Scientist: The target is a cold-shock protein from Acidimicrobiia: MQGVIKSYDPVTGDGVLVNEADLADIDLAADALEGSLFRMLRQGQRVQFDLDENGRATRLRLGSEVDMGTPEF

The starting binder is a nanobody, numbered sequentially along its chain: EVQLAESGGGLVEPGGSLRLSCAASGRTSNILYMGWGRQAPGKQRELVATIFDNGIILYVDSVKGRFTISRDNAKNTVYLQMNSLKPEDTAVYYCNAAINIRRGRTEDSWGQGTQVTVSS

Where do they meet?

Colleague: Mainly on the target's strands, around Val4, Lys6, Val18, Leu23 and Gly44. The binder's Phe52 and Leu58 cover hydrophobic side chains there, while its Tyr33 and Asp108 engage Lys6. All structures and binding effects here are computed estimates that experiments would have to confirm.

Scientist: With binder Asp108 to Glu, does the nanobody become less sticky?

Colleague: Yes, it is predicted to be less sticky. Asp108, in CDR3, forms a salt bridge with target Lys6 near the negatively charged target Asp25. Glu keeps the charge but reaches further, which may suit that spot poorly. The mutant has no reliable placement, so this is only an inference.

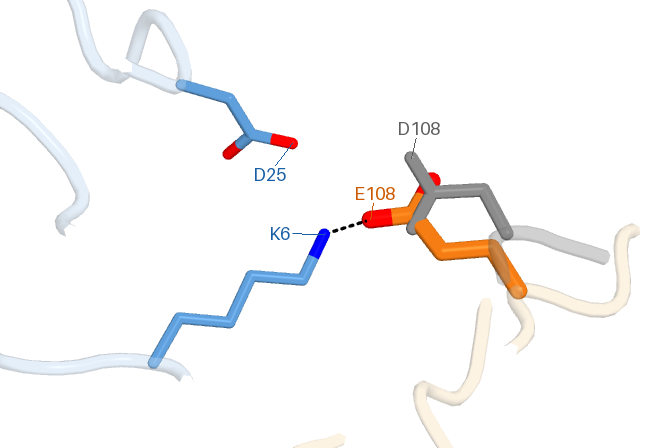
Asp108 to Glu beside Lys6 and Asp25, with the old side chain gray, the new one orange and target residues blue. These views use one predicted model apiece and draw its polar contacts as dashes; the text goes by what most predictions agree on, which may be fewer bonds.

Scientist: Summarise the consequence of binder Met34 to Leu.

Colleague: Greatly enhanced predicted binding, making this the running best. Neither side chain holds a steady target contact. Elsewhere, binder Asn100 replaces Leu32 in hydrogen bonding to target Gln43, and other contacts shift. Leu may settle CDR1 from within, but the contacts don't explain so large a gain.

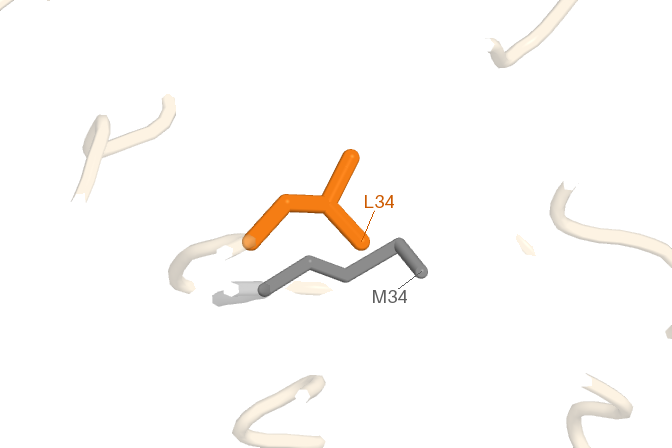
Met34 to Leu, with no target residue near enough to draw.

Scientist: Does a mutant with binder Leu32 to Val, Arg103 to Pro and Arg105 to His lose affinity?

Colleague: No, it gains predicted affinity, and all three mutations carry forward. Val32 keeps Leu's contacts with target Lys6 and Gln43. Pro103 rests against target Asp9, which Arg only grazed, and His105 trades a salt bridge to Asp9 for a hydrogen bond to target Asp14. Binder Asn100 and Gly104 now hydrogen bond to target Ser7. Proline may stiffen CDR3, but no mutation can take sole credit.

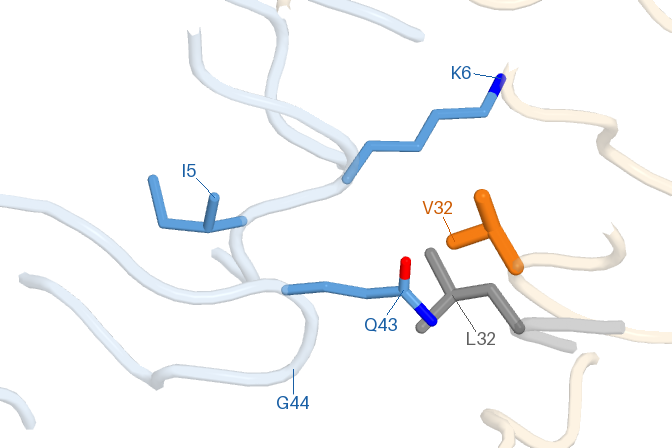
Leu32 to Val among target Ile5, Lys6, Gln43 and Gly44.

Scientist: With binder Ile31 to Val and Gly104 to Ala, is it stronger or weaker than the running best?

Colleague: Neither; it is modelled to bind about equivalently and isn't kept. Position 31 only brushes target Gln43 either way. Ala104 retains the backbone hydrogen bond to target Ser7 and adds contact with Tyr8, Asp9 and Asp14, though binder His105 loses its hydrogen bond.

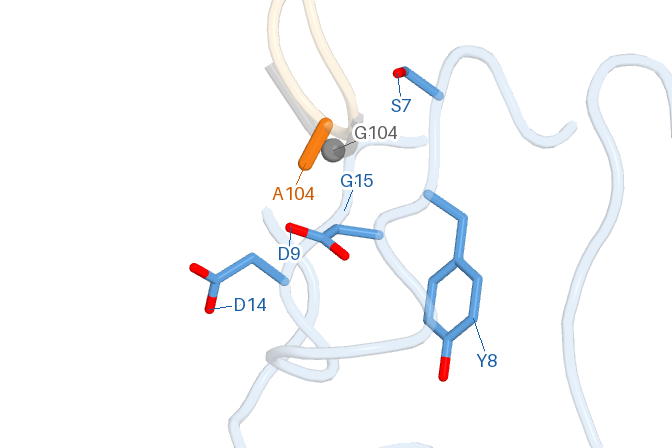
Gly104 to Ala near target Ser7, Tyr8, Asp9 and Asp14.

Scientist: Does binding improve with binder Thr50 to Ser, Ala98 to Val and Pro103 to Thr?

Colleague: No, predicted binding declines sharply. Ser50 loosens contact with target Leu23, and Thr103 largely gives up Asp9. Val98 presses closer to target Lys6, but binder Phe52 leaves target Val18. Lost packing or a more flexible loop could be responsible.

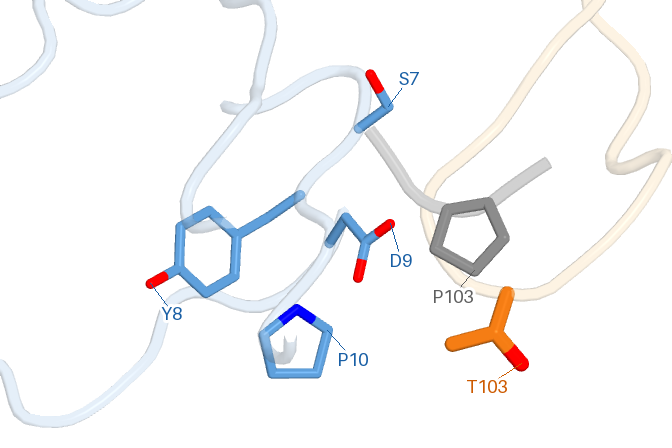
Pro103 to Thr beside target Ser7, Tyr8, Asp9 and Pro10.

Scientist: Is it less sticky with binder Tyr33 to Lys and Leu58 to Ser?

Colleague: Yes, far less by prediction, and with no dependable pose. Tyr33 lay against target Lys6 and Val18, and Leu58 against Val4, Val18, Glu20 and Leu23. Plausibly the new Lys repels Lys6 while Ser leaves the hydrophobic patch uncovered.

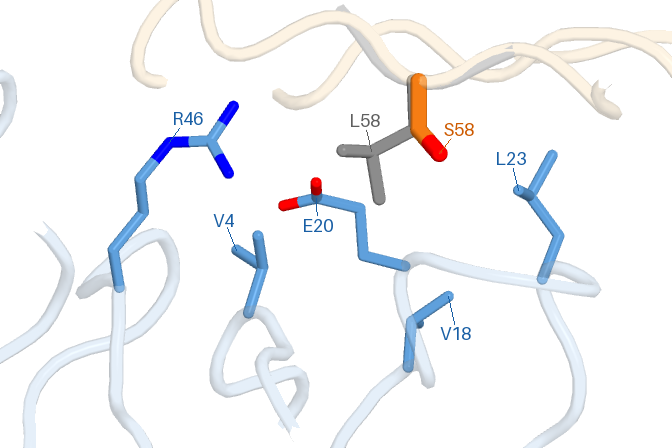
Leu58 to Ser, laid onto the earlier design's pose, near target Val4, Val18, Glu20 and Leu23.

Scientist: What follows from binder Val32 to Leu, Asp53 to Tyr and Gly104 to Gln?

Colleague: Reduced predicted binding. Leu32 touches the same residues as Val, and Tyr53 gains a hydrogen bond to the backbone of target Gln43. Gln104 meets target Asp9, but both it and binder Asn100 lack the earlier hydrogen bonds to Ser7, which may outweigh the gain.

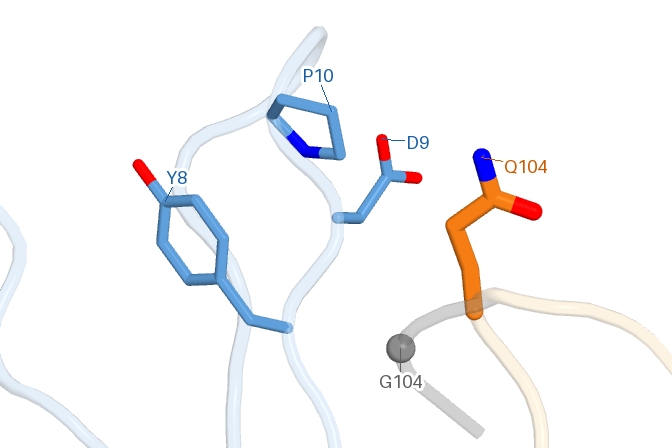
Gly104 to Gln near target Tyr8, Asp9 and Pro10, with the old binder laid onto the new pose.

Scientist: Is affinity lost with binder Arg102 to Tyr and Gly104 to Ser?

Colleague: Yes, computed affinity falls. Arg102 only skimmed target Ser7, and Tyr finds no lasting partner. Ser104 touches target Asp9, but the loop's hydrogen bonds to Ser7 and Asp14 disappear. This turn may be sensitive even to a small side chain, though Tyr102 could share the blame.

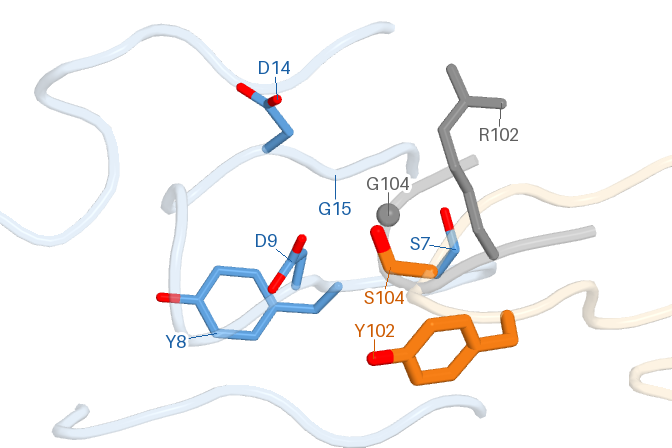
Gly104 to Ser and Arg102 to Tyr, with target Ser7, Tyr8, Asp9 and Asp14.

Scientist: Does binder Phe52 to Leu give a stronger or a weaker binder?

Colleague: A much weaker one, as modelled. The CDR2 ring sat on target Val4 and Val18, whereas Leu makes only glancing contacts. Binder Asn54 also loses its hydrogen bond to the backbone of target Gly44. Hydrophobicity alone seems insufficient; this surface appears to need a broad ring.

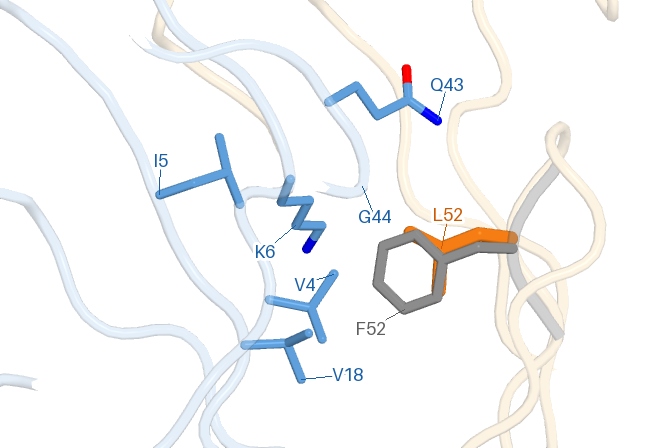
Phe52 to Leu among target Val4, Ile5, Val18 and Gln43.

Scientist: Is binding improved by binder Tyr33 to Ala, Thr50 to Ile and Gly104 to Ile?

Colleague: No, it is expected to decline steeply. Ala33 no longer reaches target Lys6 or Val18, while Ile50 simply maintains contact with Leu23. Ile104 touches target Asp9 and loses the Ser7 hydrogen bond. The missing ring and the disturbed turn are both suspects.

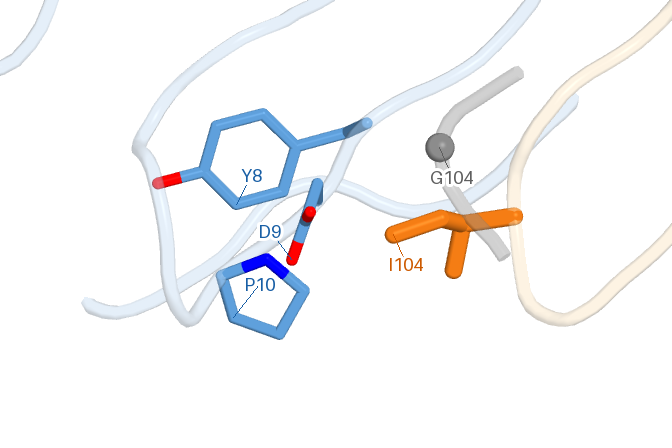
Gly104 to Ile near target Tyr8, Asp9 and Pro10, with the old binder laid onto the new pose.

Scientist: Does binder Arg102 to Lys make it less sticky?

Colleague: No, it is predicted to be about equally sticky, so Arg stays. Both are positive and only skim target Ser7, so little changes at the interface.

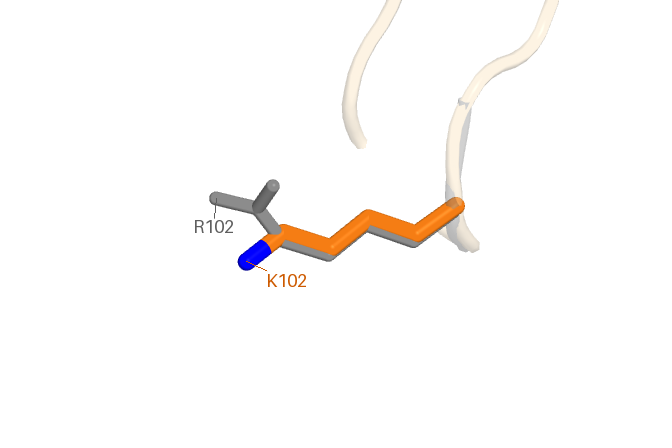
Arg102 to Lys, with no target residue within drawing distance.

Scientist: Sum up the effect of binder Phe52 to Trp with Ile56 to Val.

Colleague: Enhanced predicted binding, and this mutant becomes the running best. Trp52 keeps target Val4 and Val18 and extends to Ile5, Lys6 and Gly44, while Val56 eases away from Arg46. Binder Tyr33, Asn100 and His105 gain hydrogen bonds to target Lys6, Gln43 and Asp9 respectively, though Asn100 releases Ser7. The wider ring is a likely contributor, but isn't tested alone.

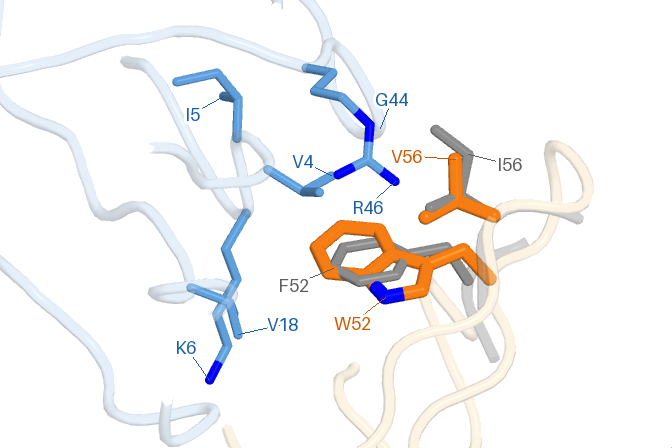
Phe52 to Trp and Ile56 to Val, with target Val4, Ile5, Lys6, Val18, Gly44 and Arg46.

Scientist: Does binder Val32 to Ser cost affinity?

Colleague: Yes, predicted affinity drops. Both residues touch target Gln43, so the contacts don't explain it. Val's branched, nonpolar side chain may support CDR1 better.

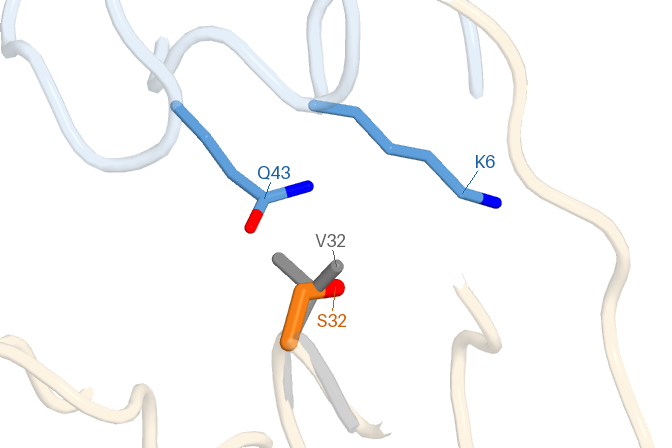
Val32 to Ser beside target Lys6 and Gln43.

Scientist: Stronger or weaker with binder Tyr33 to Phe?

Colleague: Neither; computed binding is about equivalent, and Tyr stays. Phe loses the hydrogen bond to target Lys6 and the Val18 contact, yet still lies against Lys6. That suggests the ring matters more than the hydroxyl.

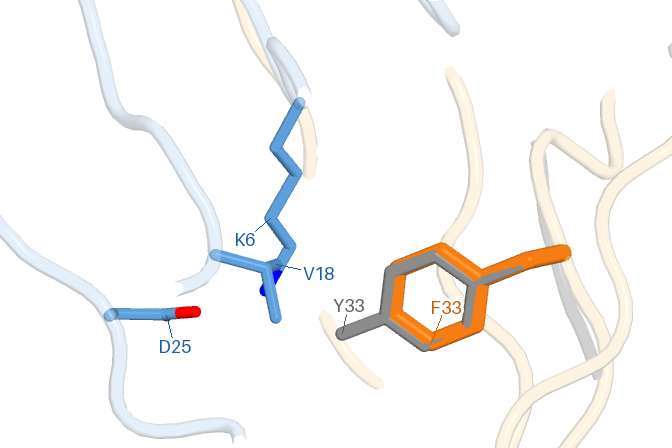
Tyr33 to Phe near target Lys6, Val18 and Asp25.

Scientist: Do binder Asn30 to Ser and Thr106 to Val improve binding?

Colleague: No, predicted binding is on a par, so neither is kept. Position 30 has no stable target contact either way. Val106 sits more snugly than Thr against target Lys6 and Ser7, without evident benefit.

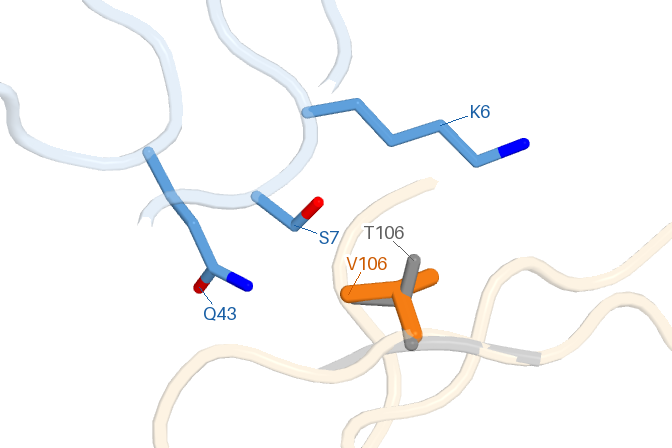
Thr106 to Val near target Lys6, Ser7 and Gln43.

Scientist: Is it less sticky with binder Thr50 to Val, Trp52 to Tyr and His105 to Phe?

Colleague: No, about equally sticky in the predictions, and the running best stands. Tyr52 gives up target Lys6 and Val18 but hydrogen bonds to the Val4 backbone. Phe105 loses the hydrogen bond to target Asp9, and Val50, like Thr, just brushes Leu23. Gains and losses may cancel.

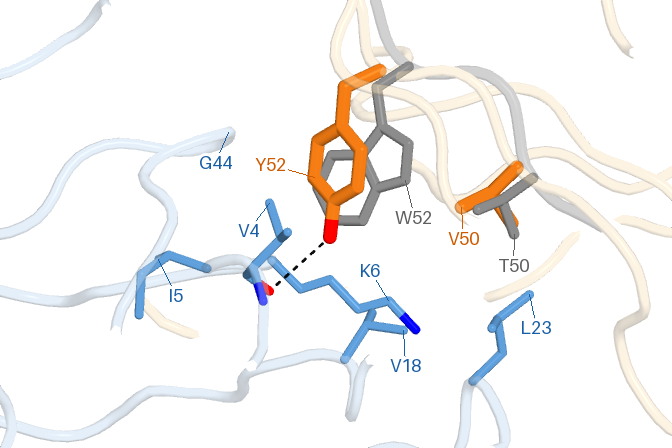
Trp52 to Tyr and Thr50 to Val, with target Val4, Ile5, Val18, Leu23 and Gly44.

Scientist: Which design is best overall?

Colleague: The one carrying Val32, Leu34, Trp52, Val56, Pro103 and His105, predicted to bind far better than the start, with a confidently modelled interface: EVQLAESGGGLVEPGGSLRLSCAASGRTSNIVYLGWGRQAPGKQRELVATIWDNGVILYVDSVKGRFTISRDNAKNTVYLQMNSLKPEDTAVYYCNAAINIRPGHTEDSWGQGTQVTVSS

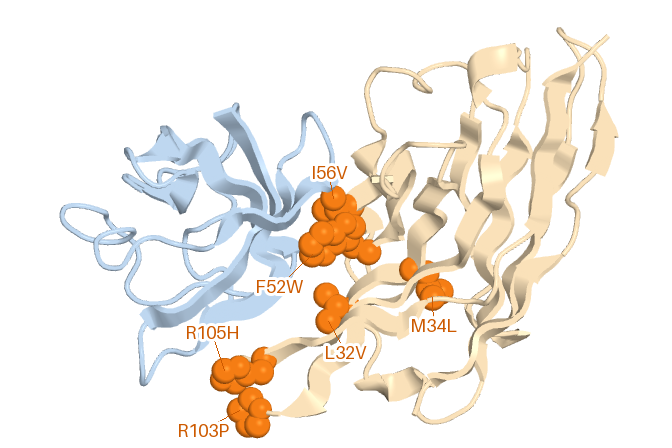
The final complex, with the target pale blue, the binder pale orange and side chains that differ from the start as orange spheres.

Scientist: So what does this target want from a binder?

Colleague: The predictions favor a large aromatic at binder position 52 over target Val4 and Val18, with hydrophobic Leu58 and Leu47 by target Leu23. For target Lys6, they favor a ring at 33 and Asp at 108. Behind the interface they prefer Leu at 34, and at its edge Val over Ser at 32. Binder Asn54, Asn100 and His105 supply the surrounding hydrogen bonds.

They argue against Leu at 52 and Glu at 108. Less certainly, because those mutations come in groups, they disfavor removing the ring at 33, shrinking Leu58, replacing Pro103 or going beyond Gly or Ala at 104.